# An antibody Fv against a DUF2187 domain-containing protein

The target is a DUF2187 domain-containing protein, and the sequence used may be just one domain of it. The site spans several strands and nearby loops.

Target sequence: MSEENREEKKKKFGFYHRKGEKIKVVFKDGKAVTGTLLWVPPYEVIIETEDGKELTIFKHAIKYVYVLD

Starting Fv: VH: QVQLVQSGAEVKKPGASVKVSCKASGYTFDPFDLSWVRQAPGQGIEWMGWIDTDADDTNYAQKVQGRVTMTTDRSTSTAYMDLRSLRSDDTAVYYCAREAIVVYVGNKVYYYRDVWGQGTTVTVSS VL: DVVMTQSPLSLPVTLGQPASISCRSSQSLQNSFGINYLNWFQQRPGQSPRRLIYKASNRDSGVPDRFSGSGSGTDFTLKISRVEAEDVGFYYCMQSLSDSYTFGGGTKVEIK

All structures and outcomes here are computed, and none has been checked by experiment. Numbering runs sequentially along each chain rather than following an antibody scheme. Binder residues are marked VH or VL, and unmarked residues belong to the target. Each step is compared with the current lead, initially the starting Fv.

## CDR-H3 and the target's last strand

### Step 1

Problem: Is A to R at VH position 100 predicted to strengthen or weaken binding?

Solution: Neither; predicted binding stays about the same, and the lead stands. The alanine only grazes V67, L68 and D69. Arginine forms a salt bridge with D69, but this charge match alone brings no clear gain.

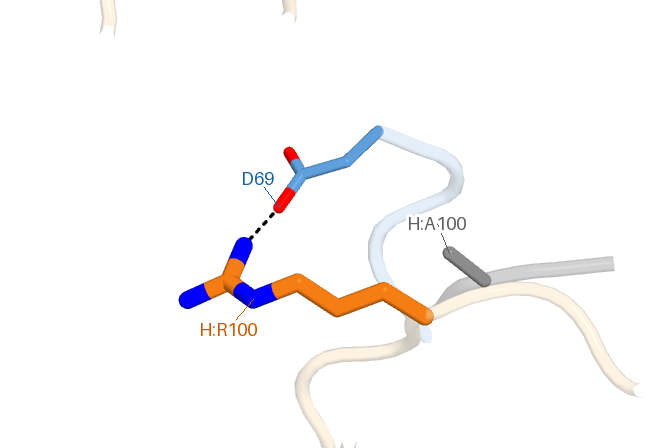
A to R at VH position 100 beside target D69, with the old side chain gray, the new one orange and the target's residues blue. Only one of the repeated predictions is pictured each time, with dashes for its possible hydrogen bonds; a bond that most other predictions lack is treated as absent in the text.

### Step 2

Problem: How does a VH variant with A to S at position 100, Y to F at 104, V to Q at 109 and Y to A at 112 fare?

Solution: It fares far worse in the prediction and is dropped. In the lead, VH Y104 lies against G14, F15, H17, R18 and V67, VH V109 against K9, and VH Y112 against E4. The variant has no reliable pose, so its contacts cannot identify a culprit.

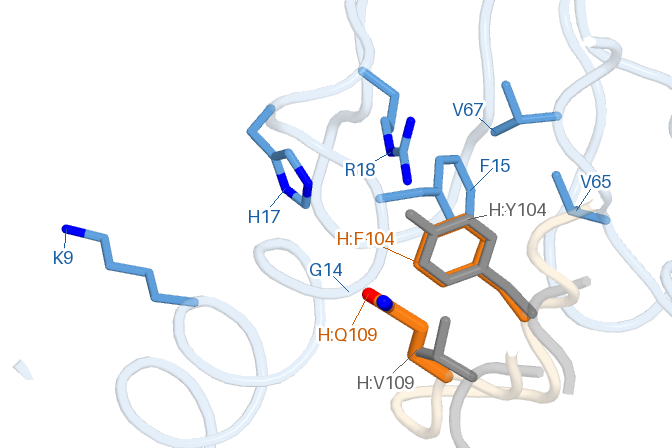
Y to F at VH position 104 and V to Q at 109, with target K9, G14, F15, R18 and V67.

### Step 3

Problem: Does Y to I at VH position 104 strengthen the binder's hold?

Solution: No, predicted binding stays roughly where it is, as does the lead. Isoleucine gives up tyrosine's contacts with H17 and R18, including the hydrogen bond to R18. It still packs against G14, F15 and V67 and keeps the backbone hydrogen bond with V65, which suggests these matter more than the hydroxyl.

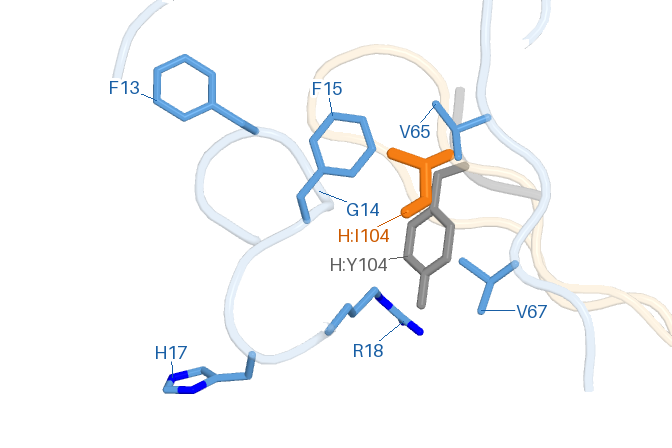
Y to I at VH position 104 among target G14, F15, R18, V65 and V67.

### Step 4

Problem: Is binding unaffected by combining D to E at VH position 54, Y to P at VH 111, R to F at VH 113 and N to D at VL 39?

Solution: No, predicted binding drops sharply, and the variant is discarded. In the lead, VH D54 pairs with K24 and VH Y111 rests on E7, while the other two positions make little or no contact. Proline might distort CDR-H3, but without a trustworthy pose the cause stays open.

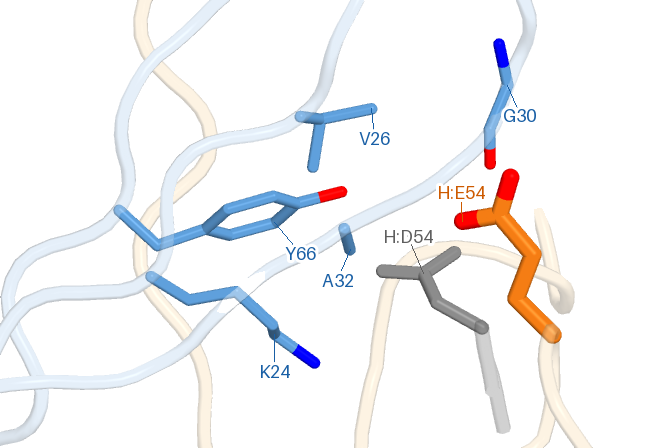
D to E at VH position 54 near target K24, V26 and Y66, with the variant laid onto the earlier design's pose.

### Step 5

Problem: Do D to A at position 33, A to R at 100, Y to F at 104 and R to E at 113, all in VH, strengthen or weaken binding?

Solution: They are predicted to strengthen it, and all four enter the new lead. VH R100 pairs with D69, VH F104 keeps most of tyrosine's packing, and VH E113 makes no steady contact. The pose shifts: K24 loses its salt bridges to VH positions 33 and 54 and lies against VH W50. No single mutation can take the credit.

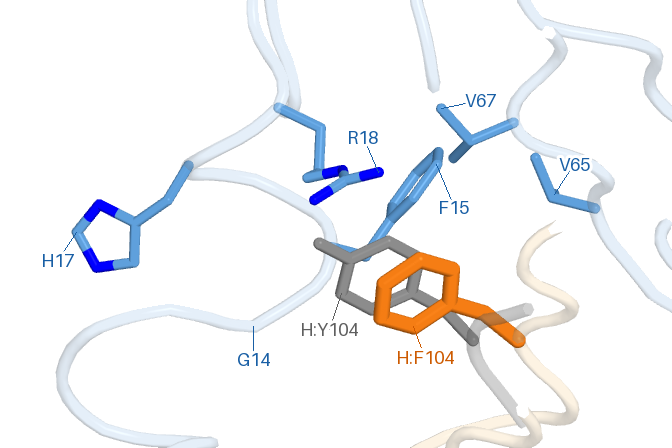
Y to F at VH position 104 among target G14, F15, R18, V65 and V67.

## CDR-H2 and the neighboring loops

### Step 6

Problem: How does A to Y at VH position 55 compare with the current lead?

Solution: Its predicted binding is worse, so alanine stays. Alanine sits against G30, whereas tyrosine lies on A32. Some contacts appear elsewhere, but VH W50 leaves K24 and VH D52 loses its hydrogen bond to Y64. The bulky ring may be displacing the loop.

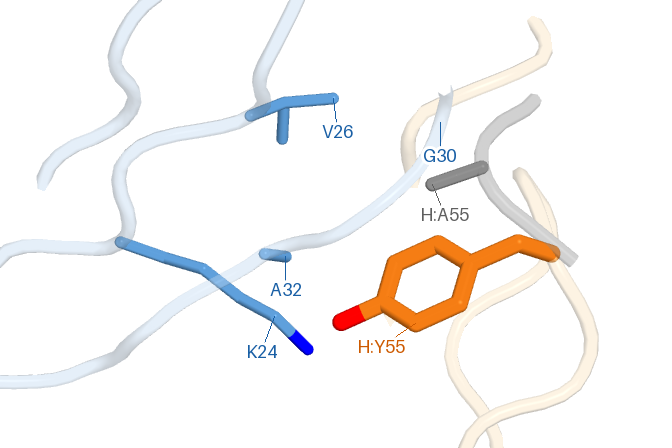
A to Y at VH position 55 near target K24, V26, G30 and A32.

### Step 7

Problem: Does the binder hold more tightly with D to L at VH position 52, T to S at 58, R to N at 100 and I to G at 101?

Solution: No, computed binding is about level, and the lead is kept. VH position 52 trades hydrogen bonds with Y64 and Y66 for packing on K24. VH N100 loses the D69 salt bridge, VH G101 only brushes Y66, and VH position 58 still makes no steady contact. Gains and losses may be cancelling.

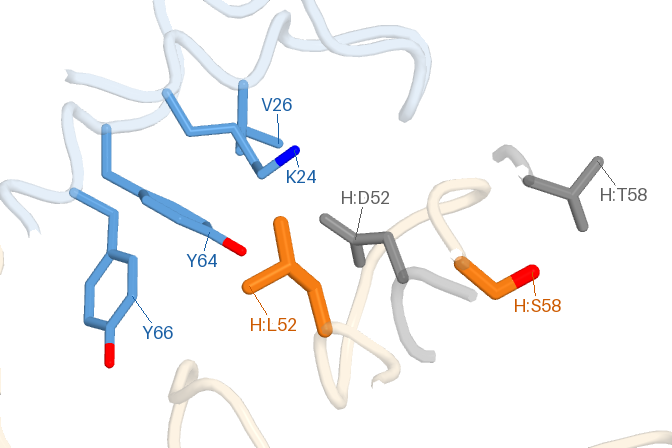
D to L at VH position 52 and T to S at 58, with target K24, V26, Y64 and Y66.

### Step 8

Problem: Is it true that A to Y at VH position 33 with F to Y at VH 104 leaves binding unaffected?

Solution: Yes, essentially, according to the prediction, so neither is adopted. Where alanine barely reaches Y66, VH Y33 packs against K24, Y66 and L68 and hydrogen-bonds to K24. VH Y104 regains its hydrogen bond to R18. However, CDR-H2 loses contacts with K24, Y64 and G30, perhaps offsetting these additions.

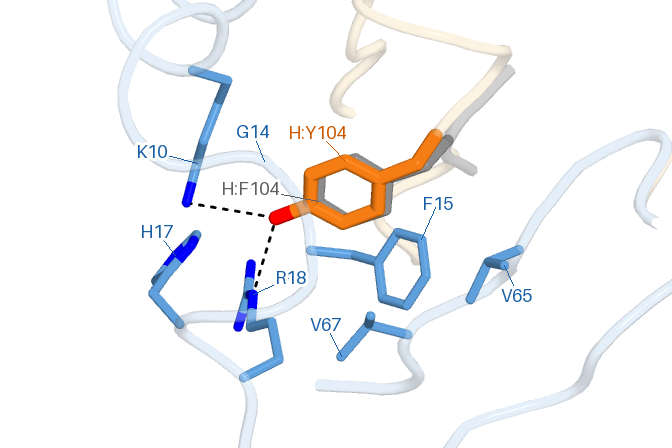
F to Y at VH position 104 among target G14, F15, R18, V65 and V67.

### Step 9

Problem: Is D to S at VH position 56, together with I to G at VH 101, predicted to strengthen or weaken binding?

Solution: The pair is predicted to strengthen it and joins the lead. Serine just reaches G30, where aspartate makes no steady contact. Glycine gives up isoleucine's packing on Y66, and VH D52 also loses contact with that ring. These contacts do not explain the gain, and the two mutations cannot be separated.

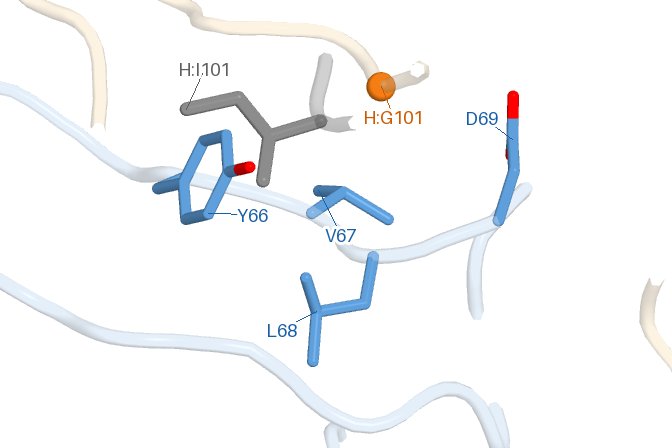
I to G at VH position 101 beside target Y66, V67, L68 and D69.

### Step 10

Problem: How does D to L at VH position 52 fare on its own?

Solution: It fares better in the prediction and is carried forward. Aspartate touches and hydrogen-bonds to Y64, while leucine packs against Y66. A nonpolar side chain plausibly suits this aromatic surface and avoids burying a charge. The same mutation is part of the level result in step 7, so its surroundings probably matter.

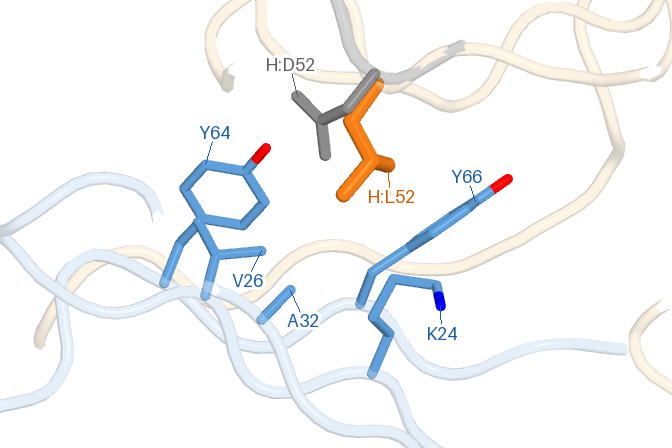
D to L at VH position 52 near target K24, V26, Y64 and Y66.

### Step 11

Problem: Does S to R at VH position 56 tighten the hold on the target?

Solution: No, modelled binding hardly moves, and serine stays. In the current lead, it hydrogen-bonds to the backbone of G30. Arginine finds no steady partner, and VH D54 loses its hydrogen bond to Y64. Neither bond appears essential.

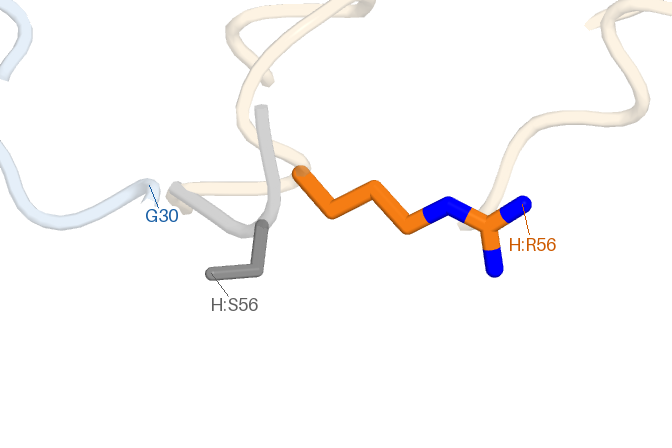
S to R at VH position 56 beside target G30.

### Step 12

Problem: Do L to D at VH position 52, S to D at 56, F to A at 104 and K to E at 108 leave binding unaffected?

Solution: No, predicted binding falls steeply, and the set is rejected. It removes the leucine on Y66, the serine bonded to G30 and the ring against G14, F15, R18 and V67, while VH K108 has no steady contact to lose. Lost nonpolar packing is a plausible cause, but no dependable pose emerges to confirm it.

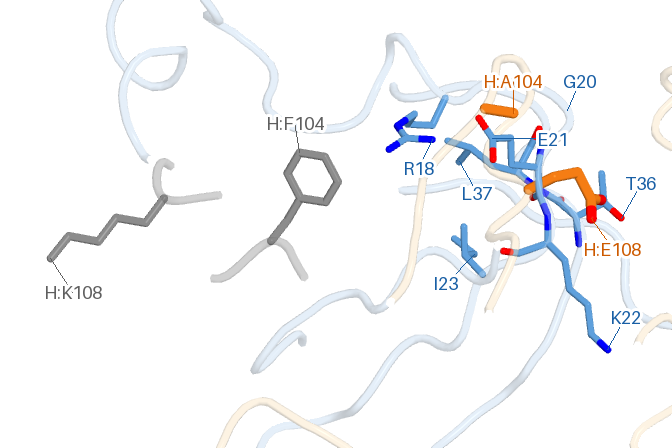
F to A at VH position 104 and K to E at 108, laid onto the earlier design's pose, with target R18, G20, E21 and K22.

## Around the target's chain ends

### Step 13

Problem: Does R to I at VH position 100 strengthen or weaken binding?

Solution: It is predicted to weaken it, so arginine remains. Arginine packs against D69 and forms a salt bridge with it, whereas isoleucine only skims Y66, L68 and D69. The pairing seems useful in this lead, although steps 1 and 7 suggest its value depends on context.

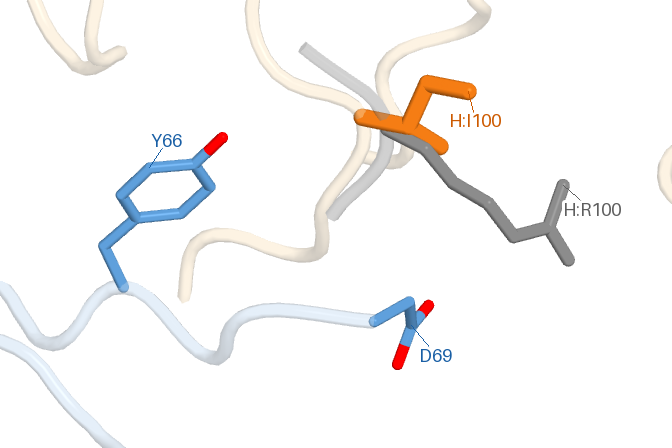
R to I at VH position 100 beside target Y66 and D69.

### Step 14

Problem: How does K to E at VL position 55 compare with the current lead?

Solution: It fares far worse in the prediction, and lysine is retained. Despite lying near positive R18, this CDR-L2 lysine forms salt bridges with E21 and D69. Glutamate puts a negative charge beside both, and the pose shifts. Replacing attraction with repulsion is the likely cause.

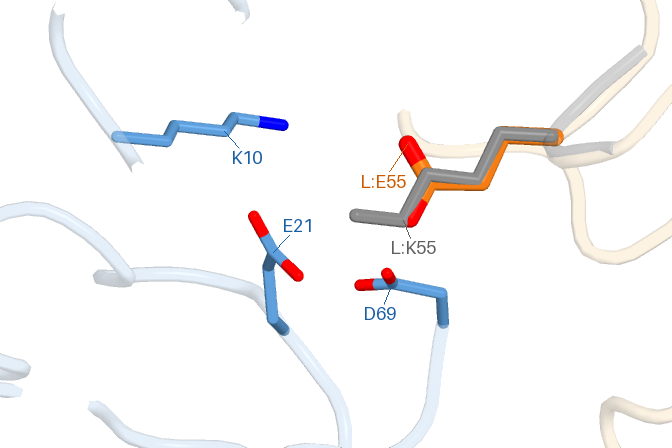
K to E at VL position 55 with target K10, E21 and D69, the old binder laid onto the new pose.

### Step 15

Problem: Does Y to A at VH position 110 strengthen the binder's hold?

Solution: No, predicted binding is much the same, and the lead is unchanged. Tyrosine only grazes M1 and E3, and alanine makes no steady contact, so the ring seems to contribute little.

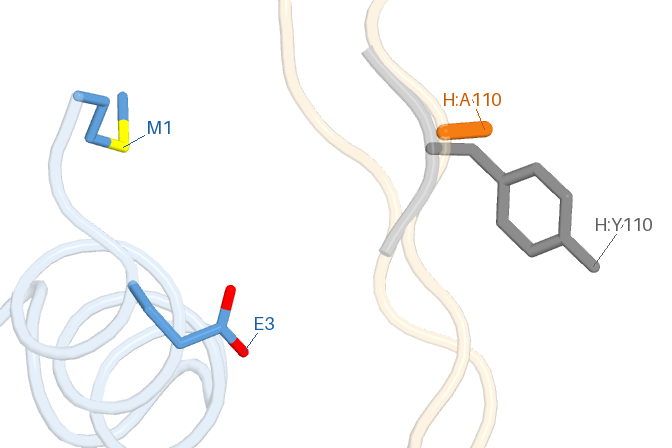
Y to A at VH position 110 near target M1 and E3.

## What the target wants from a binder

The best design is the lead from step 10, which also carries the mutations from steps 5 and 9. It is predicted to bind far better than the starting Fv, with moderate confidence in the modelled interface.

Final Fv: VH: QVQLVQSGAEVKKPGASVKVSCKASGYTFDPFALSWVRQAPGQGIEWMGWILTDASDTNYAQKVQGRVTMTTDRSTSTAYMDLRSLRSDDTAVYYCARERGVVFVGNKVYYYEDVWGQGTTVTVSS VL: DVVMTQSPLSLPVTLGQPASISCRSSQSLQNSFGINYLNWFQQRPGQSPRRLIYKASNRDSGVPDRFSGSGSGTDFTLKISRVEAEDVGFYYCMQSLSDSYTFGGGTKVEIK

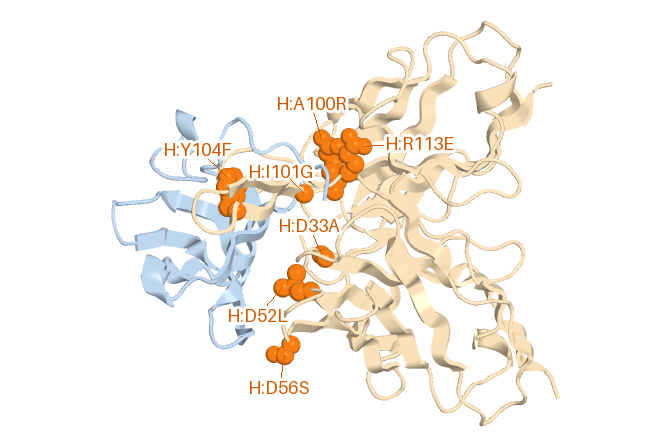
The whole final complex, with the target pale blue, the binder pale orange and side chains that differ from the start as orange spheres.

The predictions favor a CDR-H3 that pairs with the target's last strand, with backbone hydrogen bonds from VH V102 to V67 and VH F104 to V65. VH position 104 appears to want a sizeable hydrophobic side chain against G14, F15 and V67, with no need for a hydroxyl. Nonpolar VH V103 and VH L52 cover the aromatic patch of Y64 and Y66.

They also favor positive charge by the target's acids: lysine at VL 55 for E21 and D69 and, in this lead, arginine at VH 100 for D69. VL F33 on T36 and L38, and the VL hydrogen bonds to K22, appear in both the starting and final models but are untested.

VH position 110 tolerates alanine, and VH 56 takes serine or arginine. The predictions argue against negative charge at VL 55, a bulky ring at VH 55 and isoleucine in place of VH R100.